Interviewer: The target is the archaeal large ribosomal subunit protein uL23.

Its sequence is: MEVDRAWEVIENPHMTEQAMDMIDQENKLVLMVDLEADKNQVQDAIETLFDVTVEKVNTNITSSAKKKAFVRLSPSDDAMDLATELGMM

The starting nanobody is: QVQLQESGGGLVQAGGSLRLSCAASGFTFRLINMGWYRQAPGKEREFVAWIRRGGSTDYADSVKGRFTISRDNAKNTVYLQMNSLKPEDTAVYYCARPMVSSGTFGRYWGQGTQVTVSS

Modelled complex:
Amino acid sequence: MEVDRAWEVIENPHMTEQAMDMIDQENKLVLMVDLEADKNQVQDAIETLFDVTVEKVNTNITSSAKKKAFVRLSPSDDAMDLATELGMM
Amino acid sequence: QVQLQESGGGLVQAGGSLRLSCAASGFTFRLINMGWYRQAPGKEREFVAWIRRGGSTDYADSVKGRFTISRDNAKNTVYLQMNSLKPEDTAVYYCARPMVSSGTFGRYWGQGTQVTVSS
């Protein structure tokens, strides 16, 4: 996907205690994404912007009408390393 | 702390070339994708080029075939080779990397370097 489009898809990291545990324990990032983006567009945006291999994306819509994405990286990529370098912690 | 320092801008005649450099420090350069953006007076900052840690690249349509982004991980430096320059390429050019700021995915910017293309 084009870089400008990818920046429109990926919005905010979701940084609850549970989300931080998923980074460490499941190699998984939790982020808020464009409500209109499907899981394939979320995967493409992450791979475009961060050059990691995405293994699986799950999404749900929150009570505030925002889309939350759960992005599991392939074992070849370390979600904790990516989160650290992006300044997520 | 993250620092990005652009250099290589200047005044050049249309059809000419310039090579921009961006020296990076304060992070593991080889693990982070890098890009170039530009901002002309009175306009919003716009995408120019992106280079991934693995070396693959993307370009804005307006610069494809004329600009080449590259990186040197040994020198922690990203480059933008700009050929066949046009007056509409006149802008401040910014080096950028992905970074979370104020709870939002975004870009960390350098100070910028001015490129002026005269007709």

Designer: All structures and binding effects here are computed, and would need confirming by experiment.

Interviewer: The first variant changes the binder's threonine 28 to isoleucine in CDR1 and arginine 53 to phenylalanine in CDR2. Thr28 hydrogen-bonds to target Glu85, while Arg53 bonds to target Asp51 and salt-bridges to Asp77. Which binds more strongly, variant or parent?

Designer: The variant is predicted to, and becomes the parent. Ile28 keeps a backbone bond to Glu85 and packs against it, while Phe53 only grazes Asp51. Added packing may outweigh the lost salt bridge, but neither substitution can be credited alone.

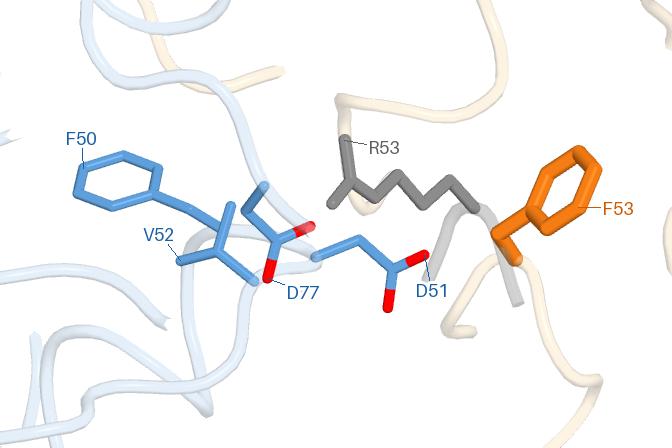
Arginine 53 to phenylalanine, with the old side chain gray, the new one orange, and target residues including Asp51 and Asp77 blue. These views use one predicted model apiece and draw its polar contacts as dashes; the text counts only contacts that most of the models share.

Interviewer: In CDR1, Asn33 bonds to the target backbone at Thr48 and Phe50. Does asparagine 33 to serine push affinity up or down?

Designer: Up, by prediction, so serine is carried forward. It bonds to the backbone of target Leu49 and Asp51, and binder Arg52 regains a bond to Thr48. A small polar residue probably fits better here.

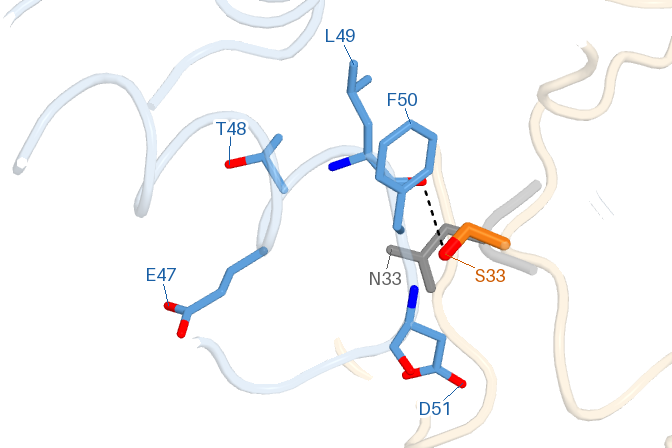
Asparagine 33 to serine, beside target Thr48, Leu49, Phe50 and Asp51.

Interviewer: The binder's Leu31, also in CDR1, rests against target Asp81 and Glu85. What happens with leucine 31 to phenylalanine?

Designer: Predicted binding drops, so leucine stays. The ring loses both contacts and just brushes target Asp51, perhaps because it cannot settle where leucine sits.

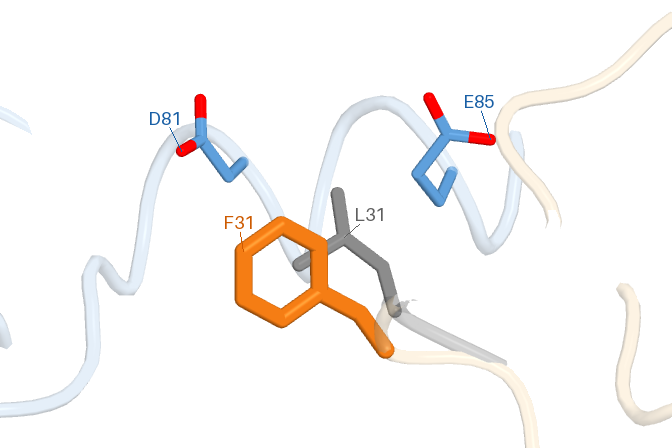
Leucine 31 to phenylalanine, with target Asp81 and Glu85.

Interviewer: In CDR3, Phe105 nestles among target Ile10, Asn12, Pro13, Leu31, Phe50 and Met88 and pairs backbones with Glu11. Its neighbour Gly106 grazes target Trp7. How does phenylalanine 105 to methionine, with glycine 106 to leucine, rank against the parent?

Designer: The parent is predicted to be far stronger and is kept. Met105 moves to target Asp81 and Thr84, and Leu106 finds no lasting contact. Vacating that largely hydrophobic patch probably hurts, though either substitution could be responsible.

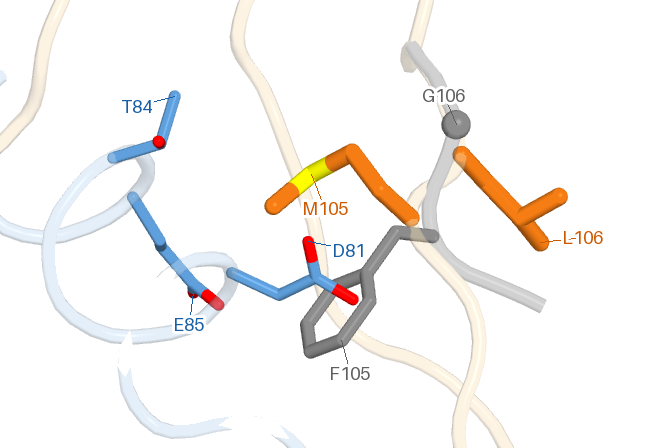
Phenylalanine 105 to methionine and glycine 106 to leucine, with the old binder overlaid on the new pose near target Asp81, Thr84 and Glu85.

Interviewer: Val100 in CDR3 touches target Pro13 and Gly87 and pairs backbones with Leu86. Which way does valine 100 to leucine move affinity?

Designer: Sharply down in the prediction, so valine remains. Leucine keeps those contacts and adds target Met88, so the contacts don't explain the loss.

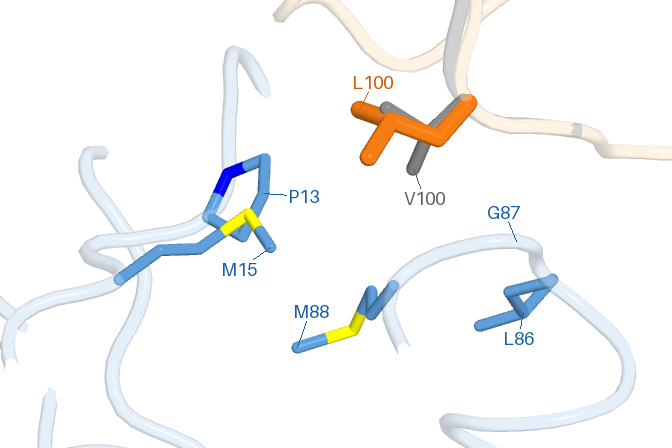
Valine 100 to leucine, with target Pro13, Leu86, Gly87 and Met88.

Interviewer: Arg107 in CDR3 lies against target Trp7. What does arginine 107 to glycine do?

Designer: Computed binding falls steeply, and the parent stands. Glycine has no stable target contact. Arginine's long side chain plausibly covers the indole ring, and glycine may also loosen the loop.

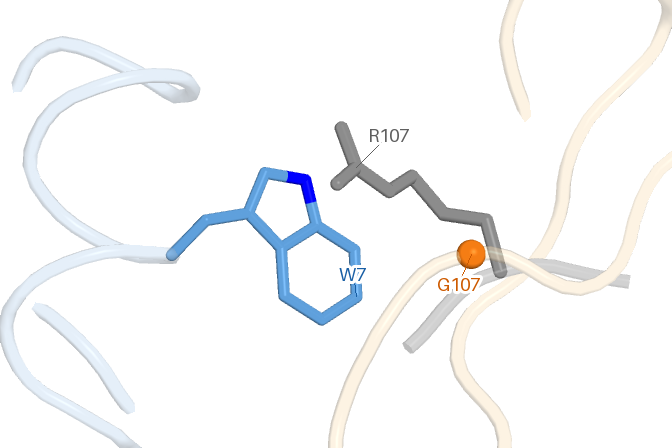
Arginine 107 to glycine, beside target Trp7.

Interviewer: Arg52 in CDR2 bonds to the backbone of target Thr48 and touches both Thr48 and Asp51. Which is stronger, arginine 52 to valine or the parent?

Designer: The prediction favors the parent, so arginine stays. Valine retains only the Asp51 contact, and is presumably too short and nonpolar to engage Thr48.

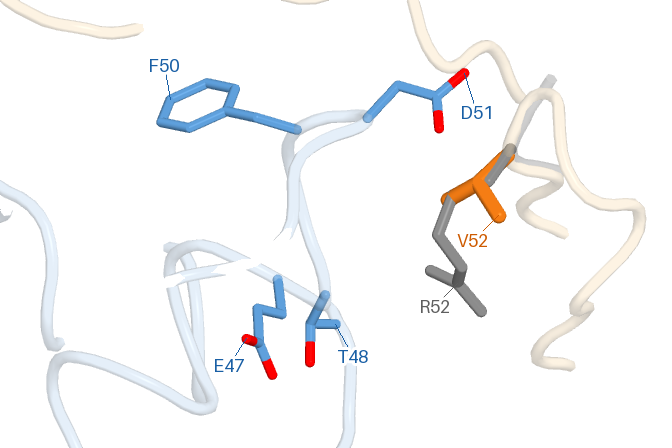
Arginine 52 to valine, with target Thr48 and Asp51.

Interviewer: The binder's Phe53 now rests on target Asp51 and bonds to it through its own backbone. Does reverting phenylalanine 53 to arginine raise or lower affinity?

Designer: It raises predicted affinity, giving a new parent. Arg53 bonds to the Asp51 backbone and restores the salt bridge with target Asp77, while binder Gly103 and Thr104 gain bonds to target Asn12. Positive charge seems to suit this acidic spot. That hints that Ile28 drove the first gain, although the background differs.

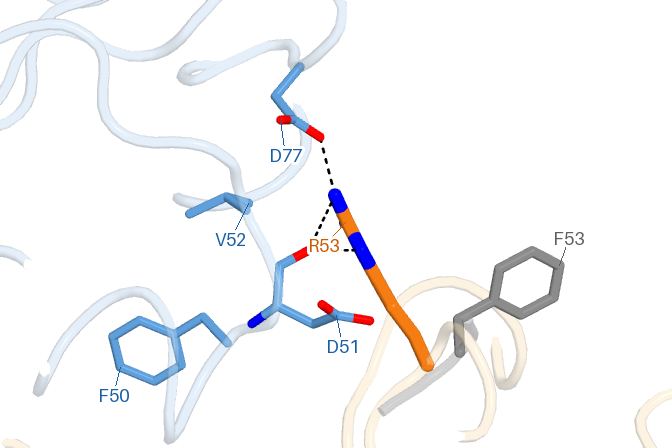
Phenylalanine 53 to arginine, with target Asp51 and Asp77.

Interviewer: With Arg53 engaging both target aspartates, what happens with arginine 53 to leucine?

Designer: Binding is expected to fall greatly, so arginine is retained. Leucine still contacts Asp51 but cannot pair with Asp77, which again suggests that the charge matters.

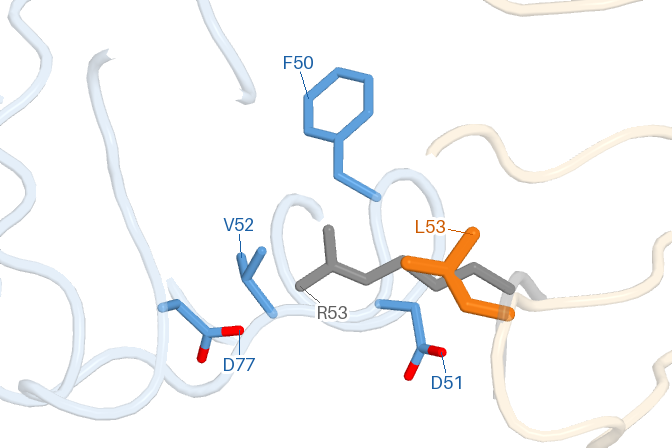
Arginine 53 to leucine, with target Asp51 and Asp77.

Interviewer: The binder's Ser33 now bonds to the backbone of target Leu49. How does serine 33 to proline compare with the parent?

Designer: It is modelled as much weaker and is dropped. Proline touches target Phe50 but cannot donate a hydrogen bond, and binder Trp50 loses its bond to target Thr48. The missing bonds are a likely cause.

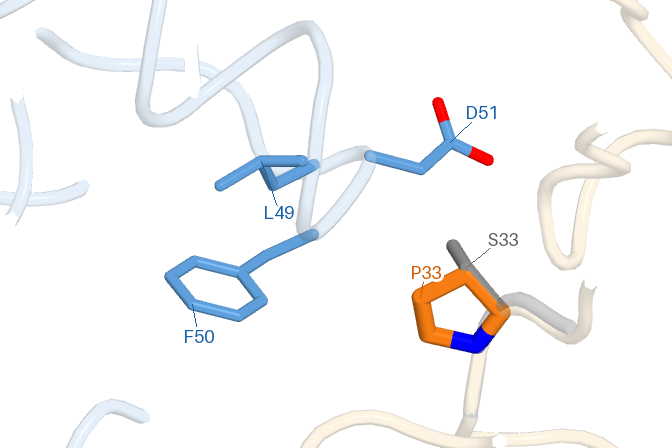
Serine 33 to proline, beside target Leu49 and Phe50.

Interviewer: Binder Val100 and Phe105 both touch target Pro13 and Met88. Does valine 100 to isoleucine, with phenylalanine 105 to arginine, send affinity up or down?

Designer: Far down, as computed, and neither is kept. The pose shifts, with Ile100 still against Pro13 and Met88 but Arg105 merely skimming target Trp7. A charge probably suits phenylalanine's hydrophobic site poorly, but this pair doesn't separate the two effects.

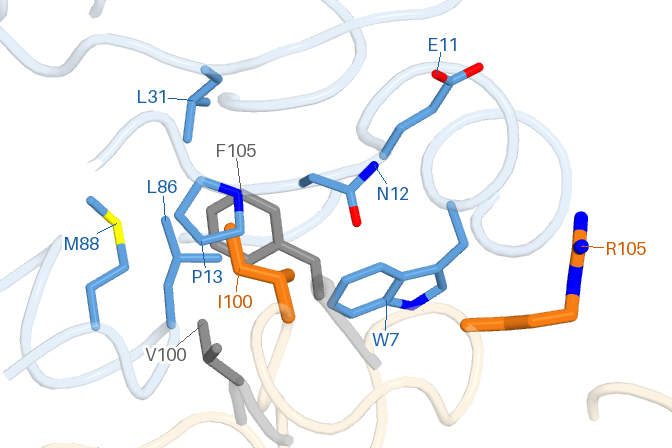
Valine 100 to isoleucine and phenylalanine 105 to arginine, with target Trp7, Pro13 and Met88.

Interviewer: Binder Arg52 still contacts target Thr48 and Asp51. What follows from arginine 52 to asparagine?

Designer: Predicted binding weakens, and the parent holds. Like valine, asparagine keeps Asp51 and loses Thr48, so polarity without reach seems insufficient.

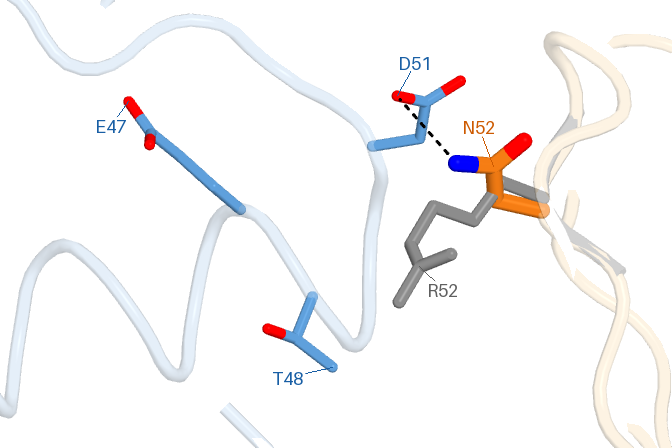
Arginine 52 to asparagine, with target Glu47, Thr48 and Asp51.

Interviewer: Arg97 in CDR3 bonds to the backbone of target Glu85. How does arginine 97 to tryptophan rank?

Designer: Far below the parent in predicted binding, so it is set aside. Tryptophan hardly reaches Glu85, and binder Arg53 loses its salt bridge. CDR1 gains contacts around Glu85, suggesting that the bulky ring changes how the loops sit.

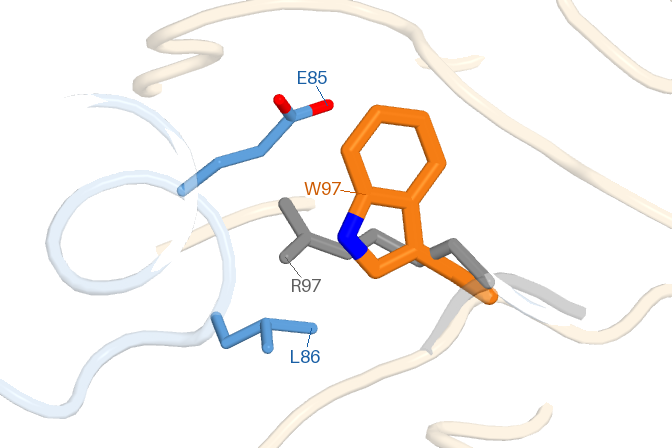
Arginine 97 to tryptophan, beside target Glu85 and Leu86.

Interviewer: The backbone of Gly54 in CDR2 bonds to target Asp51. Does glycine 54 to asparagine push affinity either way?

Designer: Neither way appreciably, by prediction, so glycine stays. Asparagine adds a hydrogen bond and packing with Asp51, perhaps offset by the cost of shedding water.

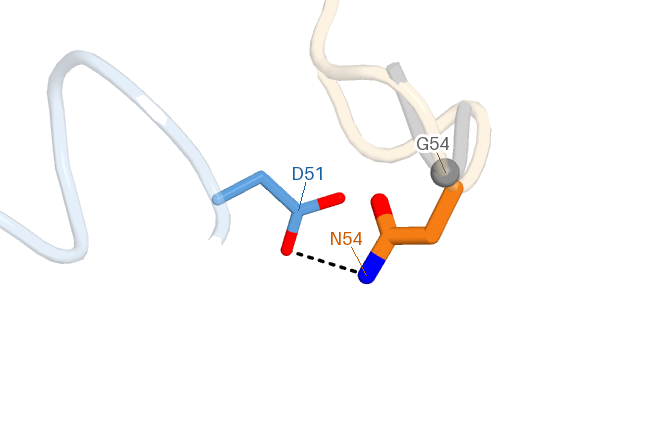
Glycine 54 to asparagine, beside target Asp51.

Interviewer: Returning to binder Ser33 and its bond to target Leu49, what happens with serine 33 to arginine?

Designer: Modelled binding drops heavily, so serine remains. Arginine bonds to the backbone of target Thr48 and Leu49, but binder Tyr37 and Trp50 lose their contacts with target Trp7. Its bulk may displace those neighbours.

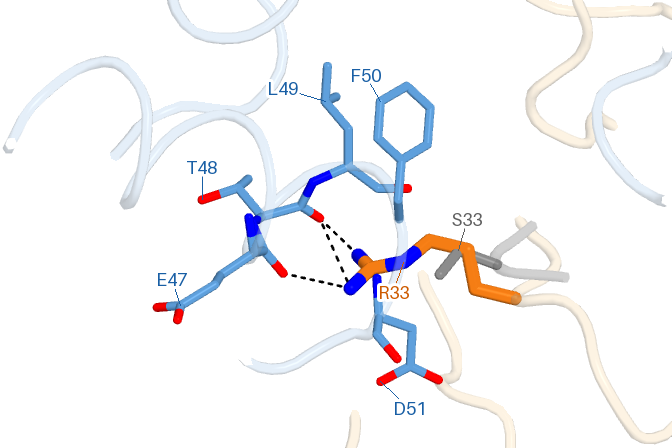
Serine 33 to arginine, with target Thr48 and Leu49.

Interviewer: At that same contact with Leu49, which is stronger, serine 33 to phenylalanine or the parent?

Designer: The parent, by a wide predicted margin, and it is kept. The variant cannot be placed reliably on the target, so crowding by the ring is only a guess.

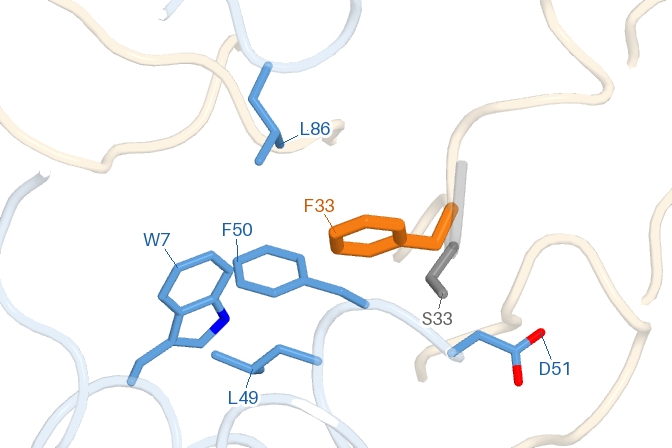
Serine 33 to phenylalanine, with target Trp7, Leu49 and Phe50.

Interviewer: Binder Val100 sits against target Pro13, Gly87 and Met88. Does valine 100 to isoleucine alone raise or lower affinity?

Designer: It lowers predicted affinity greatly, even with Phe105 intact, so valine stays. Isoleucine keeps the backbone pairing and trades packing on Gly87 for Leu86, which hardly explains the loss. Since leucine also fares badly, the site may lack room for an extra carbon.

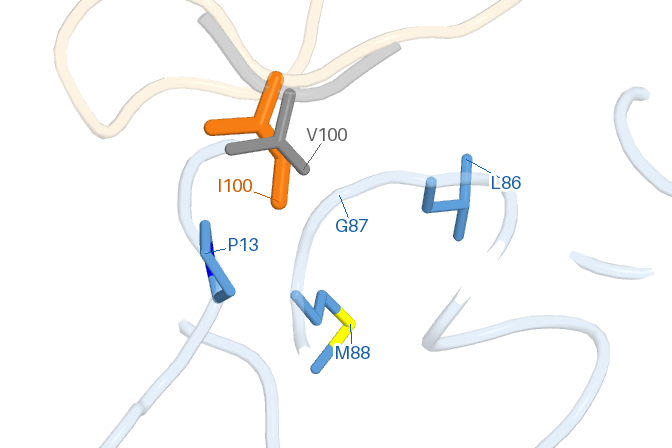
Valine 100 to isoleucine, with target Pro13, Leu86, Gly87 and Met88.

Interviewer: Which design comes out best overall?

Designer: The one carrying threonine 28 to isoleucine and asparagine 33 to serine, with arginine restored at position 53. It is predicted to bind far better than the start, with a confidently modelled interface.

Its sequence is: QVQLQESGGGLVQAGGSLRLSCAASGFIFRLISMGWYRQAPGKEREFVAWIRRGGSTDYADSVKGRFTISRDNAKNTVYLQMNSLKPEDTAVYYCARPMVSSGTFGRYWGQGTQVTVSS

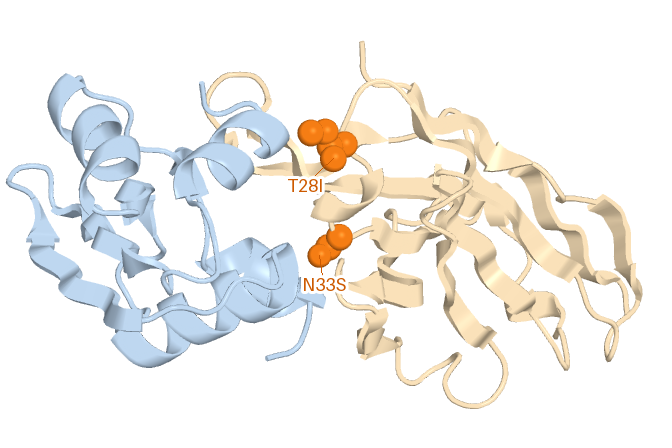
The final complex, with the target pale blue, the binder pale orange and the changed side chains, Ile28 and Ser33, as orange spheres.

Interviewer: What does this target want from a binder?

Designer: In CDR3, the predictions favor compact Val100 and probably aromatic Phe105 on the hydrophobic patch around target Pro13 and Met88, each also pairing with the target backbone. They favor arginines at binder positions 52 and 97 to reach the backbone of target Thr48 and Glu85, at 53 to pair with Asp77, and at 107 to cover Trp7. In CDR1, they favor small, polar Ser33 against target Leu49, with aliphatic Leu31 and probably Ile28 against target Glu85.

They disfavor bulk or proline at binder position 33, phenylalanine at 31, larger side chains at 100, and uncharged replacements for those arginines. Extra contacts alone, as with Asn54 or Leu100, do not ensure better predicted binding.